The binder covers a surface of a bacterial DUF4176 domain-containing protein made up of a helix, neighboring strands and several loops. The binder is a nanobody, and both chains are numbered sequentially, not by an antibody scheme. Every structure, and every gain, loss or tie described here, is a computational estimate rather than a measurement.

Target sequence: MKEVYFPELSDKIVLIYLSNRTSEETVVLENASFQIQGDKTFLVGRIAEGTTPNDWASGVSTAISWDSIEQYLVFDSLQEYMDRIARSYTGENFN

Starting nanobody: QVQLQESGGGLVQAGGSLRLSCAASGSLSGIVAMDWDRQAPGKQRELVATILSGGSTNYADSVKGRFTISRDNAKNTVYLQMNSLKPEDTAVYYCNALKLEGPIIVERYWGQGTQVTVSS

Predicted structure:
Amino acid sequence: MKEVYFPELSDKIVLIYLSNRTSEETVVLENASFQIQGDKTFLVGRIAEGTTPNDWASGVSTAISWDSIEQYLVFDSLQEYMDRIARSYTGENFN
Amino acid sequence: QVQLQESGGGLVQAGGSLRLSCAASGSLSGIVAMDWDRQAPGKQRELVATILSGGSTNYADSVKGRFTISRDNAKNTVYLQMNSLKPEDTAVYYCNALKLEGPIIVERYWGQGTQVTVSS
């Protein structure tokens, strides 16, 4: 029973792209870990602060089905994730 | 929603100094950068200085070495220390914040601006 390895993500920030038939959906998790629930694999964590409109979901626990994950990116910290976003937009809005 | 209030503008002689303040209030989580921009009459707005949420700073070449951007997290306030001011620094200075509104969606919030006039 050691054929499956899950990366350690509990101290990482995970940006998840979900499979969606109508729109792009993304979630940012902190304290993420893989869990098996009812023979299905989930990525479980909390919604990262500052990553939802008006922060409506900050800190909310959620479980994302592995089968619904299209791609995920791993950042060492919320600060790294925020800095990378900021660098792509800084100083570019001259209207 | 983020509200930004600039202060500290005014009239100053060339060679003088001013310190601008930008106080932020409202929903402040998810702010990834704060900028100072300026716009002189008849010109396009230009970036002056940036401070990232992680503390890294960047400056326009025209102000590098004379202006310093800094932040006081306890007061949710960003400052622009402007030294060795020149007549060409005359402009309306705008504070703005870049804030996440989704995992990869951002929005800019702008203050009303504060006038800086440098006389020769």
């Amino acid at each position: 029973m050691k054929e499956v390895y899950f990366p350690e993500l509990s101290d990482k920030i995970v940006l998840i792209y979900l499979s969606n038939r109508t729109s792009e959906e993304t979630v940012v998790l902190e304290n993420a870990s893989f869990q098996i629930q009812g023979d299905k694999t989930f990525l479980v964590g909390r919604i990262a602060e500052g990553t939802t409109p008006n922060d409506w979901a900050s800190g909310v626990s959620t479980a994302i089905s592995w089968d619904s994950i299209e791609q995920y990116l791993v950042f060492d910290s919320l600060q790294e994730y925020m800095d990378r976003i900021a660098r792509s937009y800084t100083g570019e809005n001259f209207n | 929603q983020v509200q930004l209030q600039e202060s500290g503008g005014g009239l100053v002689q060339a060679g003088g100094s001013l310190r601008l303040s930008c106080a932020a209030s409202g929903s402040l989580s998810g702010i990834v950068a704060m900028d100072w921009d300026r716009q002189a009459p008849g010109k396009q707005r230009e970036l002056v200085a940036t401070i990232l949420s992680g503390g890294s700073t960047n400056y326009a070449d025209s102000v590098k070495g004379r202006f310093t951007i800094s932040r006081d997290n306890a007061k949710n306030t960003v400052y622009l220390q402007m030294n060795s001011l020149k007549p060409e620094d005359t402009a309306v200075y705008y504070c703005n914040a870049l804030k996440l509104e989704g995992p990869i969606i951002v929005e800019r919030y702008w203050g009303q601006g504060t006038q800086v006039t440098v006389s020769s």

At the start, the nanobody's CDR2 meets the target helix at Q79, D83 and R87. In CDR1, V32 rests on target M82 and A86, and S29 reaches target E49 and D55. CDR3 spans the helix and the strands bearing target L15 and T26 to V28. Each variant is built on the best design so far, called the parent sequence, and all mutations are in the binder.

## Variant 1: S53N, S56W

The modelled complex bearing S53N and S56W is likely far looser than with the parent sequence. In the parent's CDR2, S53 hydrogen-bonds to target Q79 and S56 grazes target R87. The variant cannot be placed reliably, so its contacts offer no explanation.

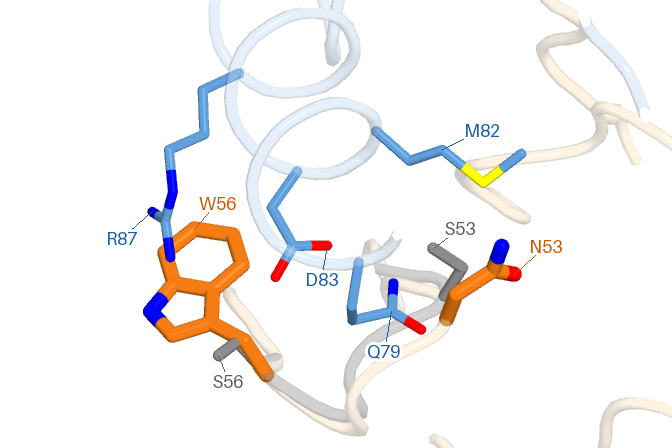
S53N and S56W laid onto the parent's pose, with old side chains gray, new ones orange, and target Q79, M82, D83 and R87 blue. Throughout, dashed lines are the polar contacts of just the one model drawn; the discussion ignores those that don't recur across predictions.

## Variant 2: S27G, S53R, G102Q

Predicted affinity for the S27G, S53R, G102Q variant stays about the same. R53 exchanges the hydrogen bond to target Q79 for packing on M82, and Q102 in CDR3 reaches target P53. Target N54 loses its light contact with binder position 27 and its hydrogen bond with binder Q1. Gains and losses may cancel, and the parent stays.

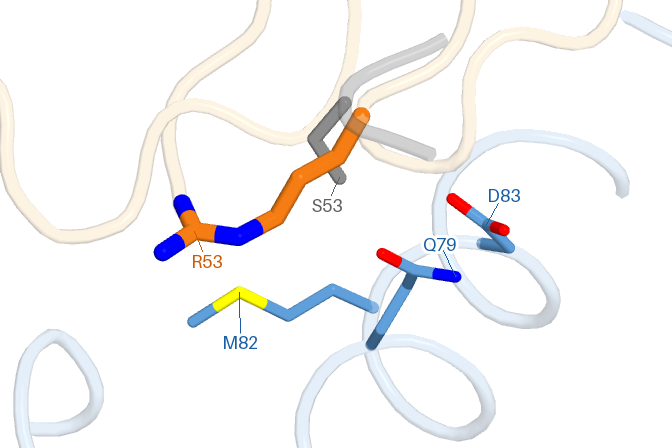
S53R beside target Q79, M82 and D83.

## Variant 3: S53Y, I105T

Given S53Y and I105T, the model expects improved binding. Where serine hydrogen-bonds to target Q79, Y53 lies against target L78, Q79 and M82 and makes a backbone hydrogen bond to D83. Binder L52 also gains target D83, and binder L100 gains target G50.

An aromatic ring can cover nonpolar helix surface beyond serine's reach. That is a plausible source of the gain, since T105 only brushes target Y89, though neither mutation is tested alone. Both enter the parent sequence.

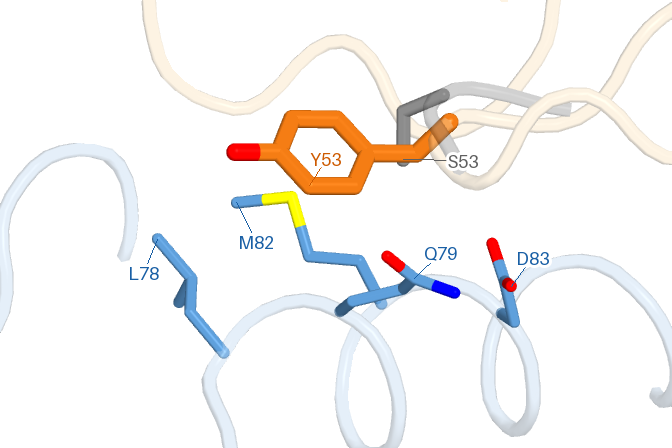
S53Y with target L78, Q79, M82 and D83.

## Variant 4: S56T, T57S, L98D

With S56T, T57S and L98D, the predicted complex is likely looser than the parent's. Position 56 leaves target F94, and position 57 loses its backbone pairing with target N95. In CDR3, D98 still lies against target Y89, but a carboxylate probably suits that ring less well than leucine does. The mutations are dropped.

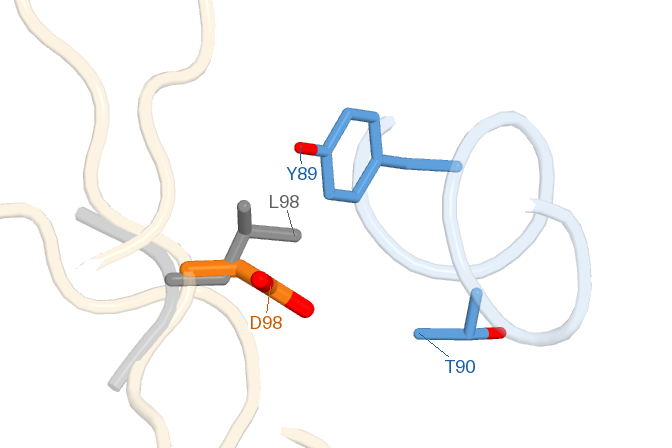
L98D near target Y89 and T90.

## Variant 5: L52T, Y53S, P103A

Predicted affinity for the L52T, Y53S, P103A variant goes down. T52 hydrogen-bonds to target D83 and meets A86, but gives up leucine's packing on R87 and F94. S53 replaces the ring's packing with hydrogen bonds to target Q79 and D83, while A103 loses target V27 and V28. The added polar contacts apparently do not repay the lost packing.

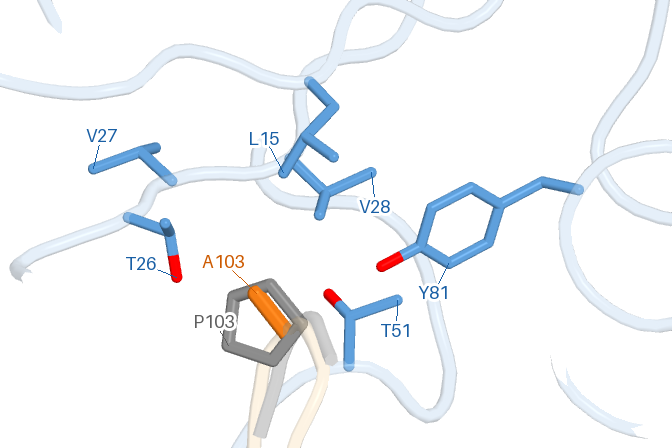
P103A among target L15, T26, V27, V28, T51 and Y81.

## Variant 6: I31R, Y53S, S56V

Given I31R, Y53S and S56V, the model expects diminished binding. Position 31 in CDR1 only skims target M82 with either side chain. S53 again hydrogen-bonds to the helix without covering target L78 or M82, and binder positions 52 and 56 both lose target F94. This repeated decline with Y53S supports a role for tyrosine without isolating it.

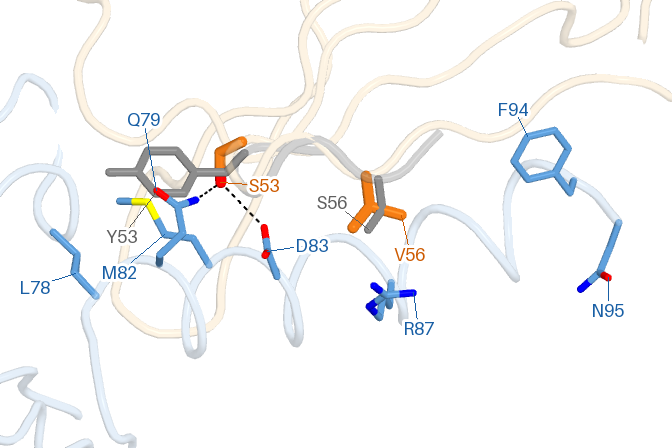
Y53S and S56V with target L78, Q79, M82, D83, R87 and F94.

## Variant 7: L52K, Y53K, P103E

The computed complex carrying L52K, Y53K and P103E is likely much looser than with the parent sequence. No dependable pose emerges. Judging from the parent, K52 would bring positive charge near target R87, K53 would remove the ring from the helix, and E103 would put an acid against target V27 and V28. Any of these could contribute.

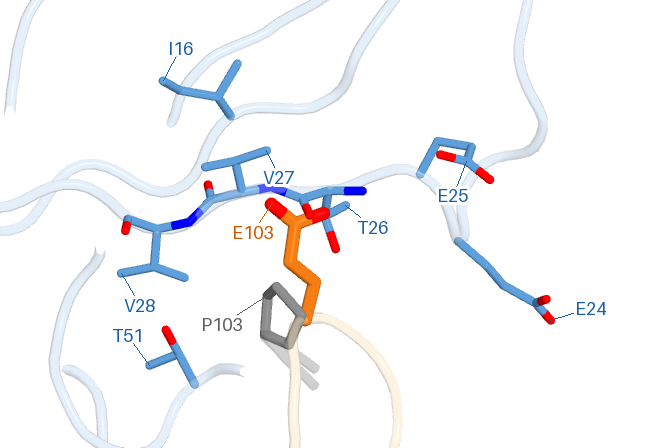
P103E laid onto the parent's pose, with target I16, E24 to V28 and T51.

## Variant 8: P103A, V106L

Predicted affinity with P103A and V106L is essentially unchanged. A103 loses target V27 and V28, but keeps T26 and the backbone hydrogen bond to Y81, and pairs with the backbone of T51. L106 adds target I85 to valine's contact with Y89. Proline thus seems replaceable in this setting, which points toward the CDR2 mutations as the trouble in variant 5. The parent is retained.

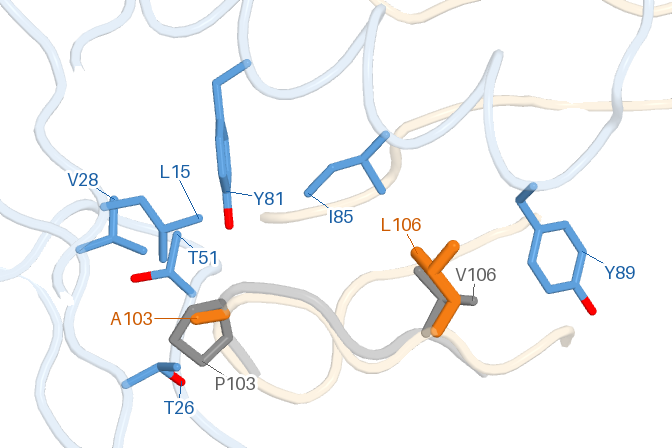
P103A and V106L with target T26, V28, T51, Y81, I85 and Y89.

## Variant 9: Y53L, G102L, I104S

Given Y53L, G102L and I104S, expected binding is greatly diminished. L53 keeps most of tyrosine's contacts but misses target L78, and L102 reaches target P53. S104 retains the backbone hydrogen bond to target Y89 but loses isoleucine's packing on L15. Serine may be too small to cover that strand, although the other mutations could share the cost.

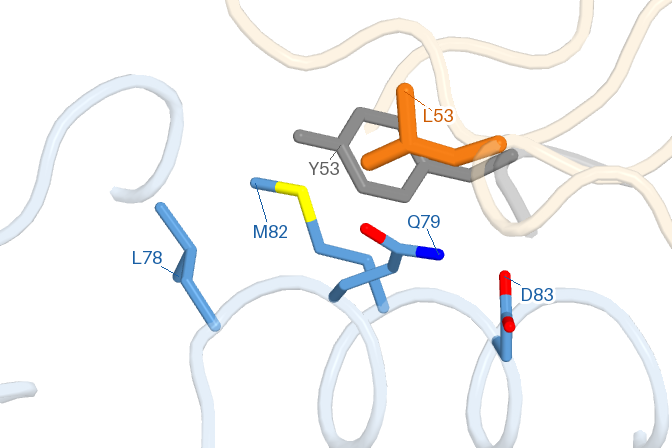
Y53L beside target L78, Q79, M82 and D83.

## Variant 10: G30E, T50A, E101D

The modelled complex bearing G30E, T50A and E101D is likely about as tight as the parent's. E30 gains packing on target E49 and G50, at the price of like charge near E49, and binder S29 loses target E49 and D55. A50 largely withdraws from target F94, while position 101 remains peripheral. These edges of the interface appear tolerant, and the parent stays.

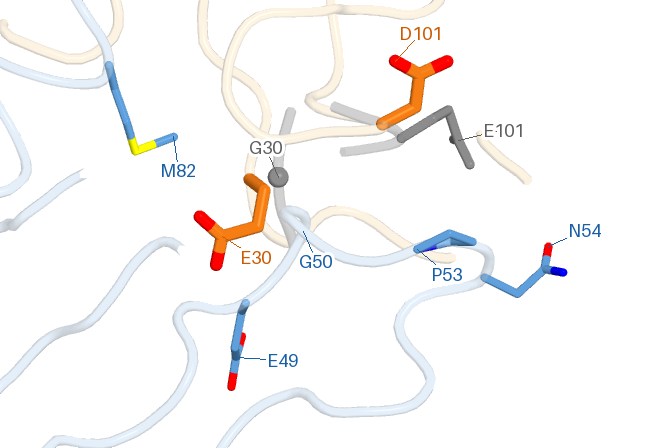
G30E and E101D near target E49, G50, P53, N54 and M82.

## Variant 11: L100I, G102L

Predicted affinity for the L100I, G102L variant falls sharply. In the parent, L100 sits between target G50 on a loop and Y81 and M82 on the helix. The variant's placement is too uncertain to read. Isoleucine branches closer to the backbone and may fit poorly, but G102L also appears in the steep decline of variant 9.

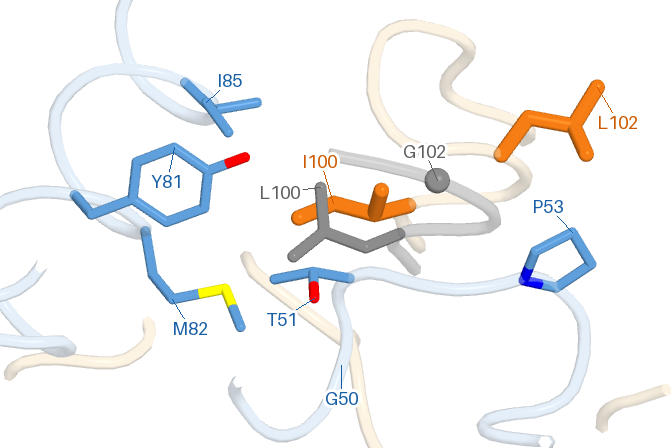
L100I and G102L with target G50, T51, P53, Y81, M82 and I85.

## Variant 12: A33S, S56G

Given A33S and S56G, the model expects roughly unaltered binding. Position 33 in CDR1 grazes target A86 before and after. G56 trades serine's packing on target F94 for faint contact with F94 and N95, suggesting that this packing contributes little. Neither mutation is kept.

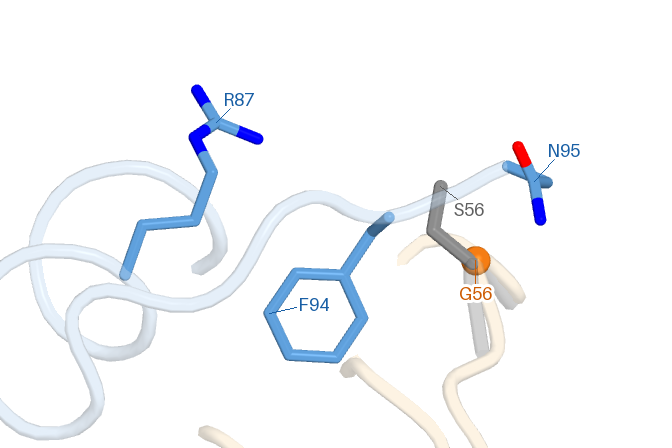
S56G near target R87, F94 and N95.

## Variant 13: T50R, G54R

With T50R and G54R in CDR2, the predicted complex is likely looser than with the parent sequence. R50 keeps target F94 and adds T90. R54 retains glycine's backbone hydrogen bond to target D83, forms a salt bridge with it and lies along Q79 and E80. However, binder Y53 loses its backbone bond to D83, and binder L52 and S56 lose F94. The arginines may unsettle their neighbors by more than a salt bridge can repay.

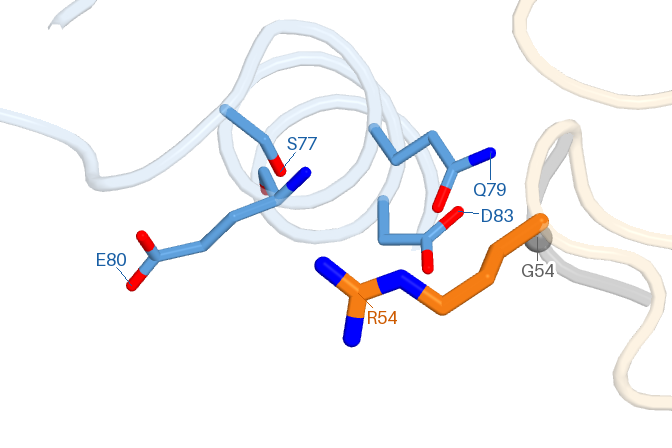
G54R with target S77, Q79, E80 and D83.

## Variant 14: L100Q, P103S

Predicted affinity for the L100Q, P103S variant drops. Q100 contacts and hydrogen-bonds to target Y81 but loses G50 and M82. S103 shifts to target E24, giving up T26 to V28 and the backbone bond to Y81. Polar side chains seem a poor match for this largely nonpolar patch.

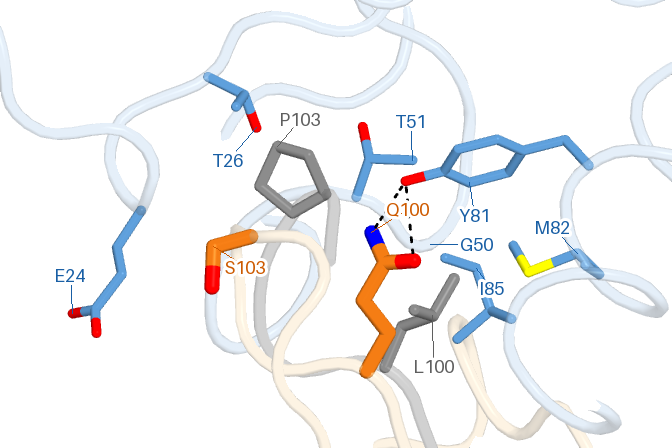
P103S and L100Q among target E24, T26, G50, Y81 and M82.

## Variant 15: T57M, L100V, E101V

Given T57M, L100V and E101V, the model expects much weaker binding. V100 meets target I85 instead of G50, Y81 and M82, while position 101 stays marginal. M57 loses the backbone pairing with target N95, and binder L52 and S56 shed packing too. Valine's short, branched shape is a plausible cause, consistent with variant 11, though CDR2 is also disturbed.

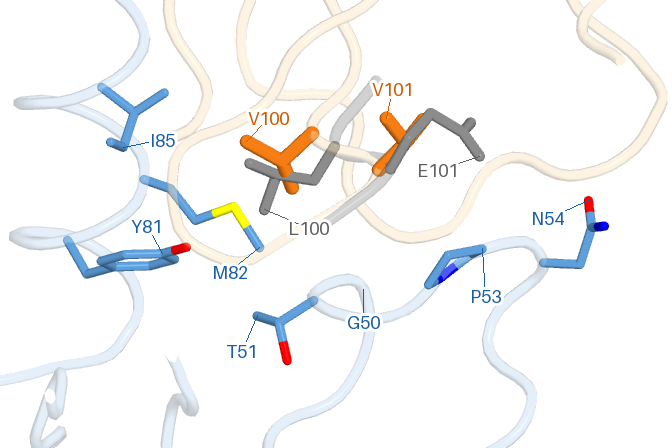
L100V and E101V with target G50, T51, P53, Y81, M82 and I85.

## Variant 16: V32I, L52M

The computed complex bearing V32I and L52M is likely no tighter or looser than the parent's. The larger I32 adds target I85 to M82 and A86, whereas M52 keeps target R87 but loses D83 and F94. These hydrophobic swaps may be individually mild or may offset each other. The parent is unchanged.

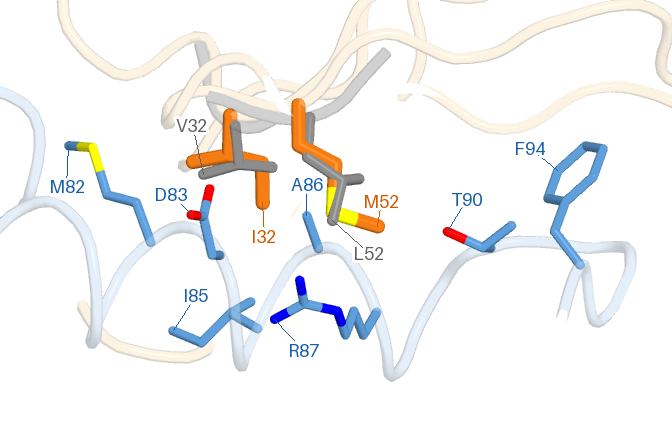
L52M and V32I with target M82, D83, I85, A86, R87 and F94.

## Variant 17: N58D, G102T, I104T

Predicted affinity for the N58D, G102T, I104T variant goes up. T104 preserves the packing on target L15 and the backbone hydrogen bond to Y89, and adds Y17. T102 lightly touches target T26 and T51, and binder L100 shifts from target G50 to T51. In CDR2, D58 gives up asparagine's contacts with target N93 and F94, and binder L52 and S56 also leave F94.

Unlike serine, threonine keeps a branch and a methyl group, which may let position 104 fit the strand. No single mutation can be credited, and all three enter the parent sequence.

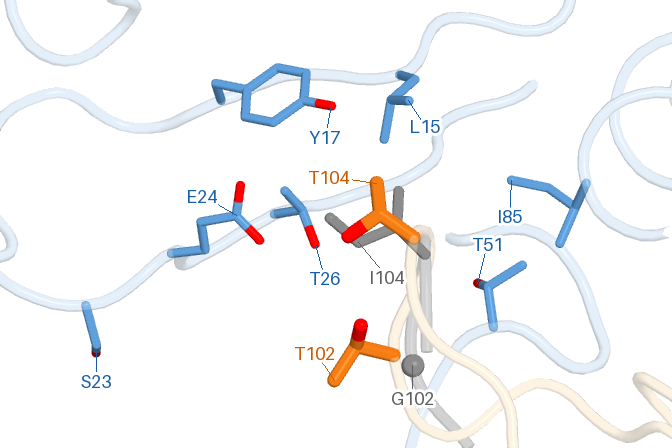
I104T and G102T with target L15, Y17, T26, T51 and I85.

## Variant 18: A33S, S56I, E101K

Given A33S, S56I and E101K, expected binding is about the same. As in the parent, position 33 only skims target A86, position 56 target R87, and position 101 target P53. Such slight contact probably explains why even a charge reversal is tolerated. The mutations are not carried forward.

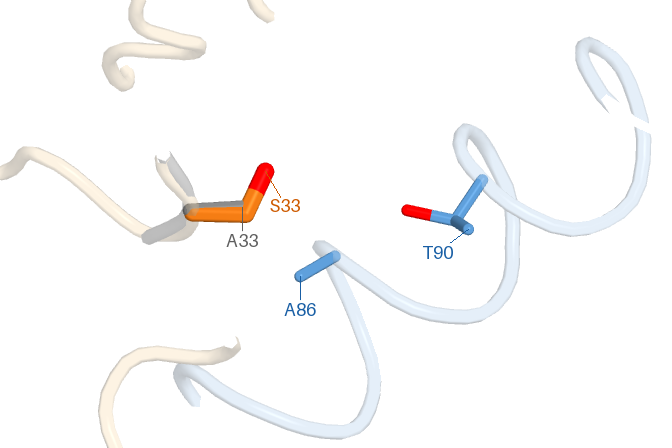
A33S beside target A86 and T90.

## Variant 19: G54L, T104L

The modelled complex with G54L and T104L is likely far looser than with the parent sequence. L54 lies against target Q79 and D83, but the backbone hydrogen bonds from binder positions 53 and 54 to D83 disappear, as does L52's packing on it. L104 keeps target Y17 and exchanges L15 for T26. As in variant 13, bulk at position 54 may distort CDR2, though losing L15 could matter too.

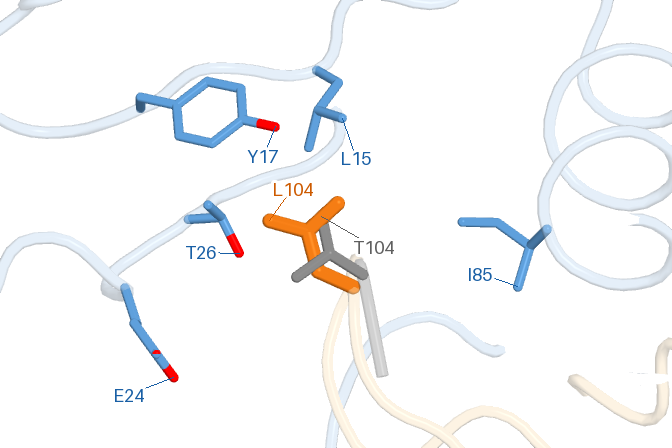
T104L among target L15, Y17, E24, T26 and I85.

## The resulting design

The best design is variant 17, which carries S53Y, N58D, G102T, I104T and I105T. Its predicted binding is far better than the starting nanobody's, and its interface is modelled with moderate confidence.

Final sequence: QVQLQESGGGLVQAGGSLRLSCAASGSLSGIVAMDWDRQAPGKQRELVATILYGGSTDYADSVKGRFTISRDNAKNTVYLQMNSLKPEDTAVYYCNALKLETPTTVERYWGQGTQVTVSS

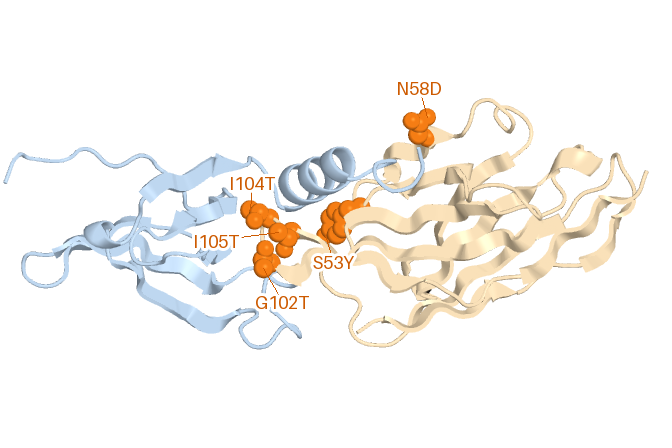
The whole final complex, with the target pale blue, the binder pale orange and side chains that differ from the start as orange spheres.

## What this target wants

Every variant combines mutations, so preferences at single positions are inferences. Along the target helix, the predictions favor tyrosine at binder position 53 over target Q79 and M82, hydrophobic side chains at binder 32 and 52, and glycine at 54, with the CDR2 backbone hydrogen-bonded to target D83.

In CDR3, they favor leucine at 100 against target Y81 and M82, and proline or alanine at 103, preserving the backbone bond to Y81. Position 104 does best with a compact, branched residue such as threonine covering target L15 and Y17, and valine or leucine at 106 suits target Y89. Binder positions 33, 56 and 101 can accept some variation, and much of CDR2's contact with target F94 appears expendable.

The predictions disfavor variants with bulk at binder 54, lysines at 52 and 53, acids at 98 or 103, leucine at 102, or any tested replacement of L100. They also disfavor losing contact with target L15, and trading nonpolar packing on the helix for extra hydrogen bonds.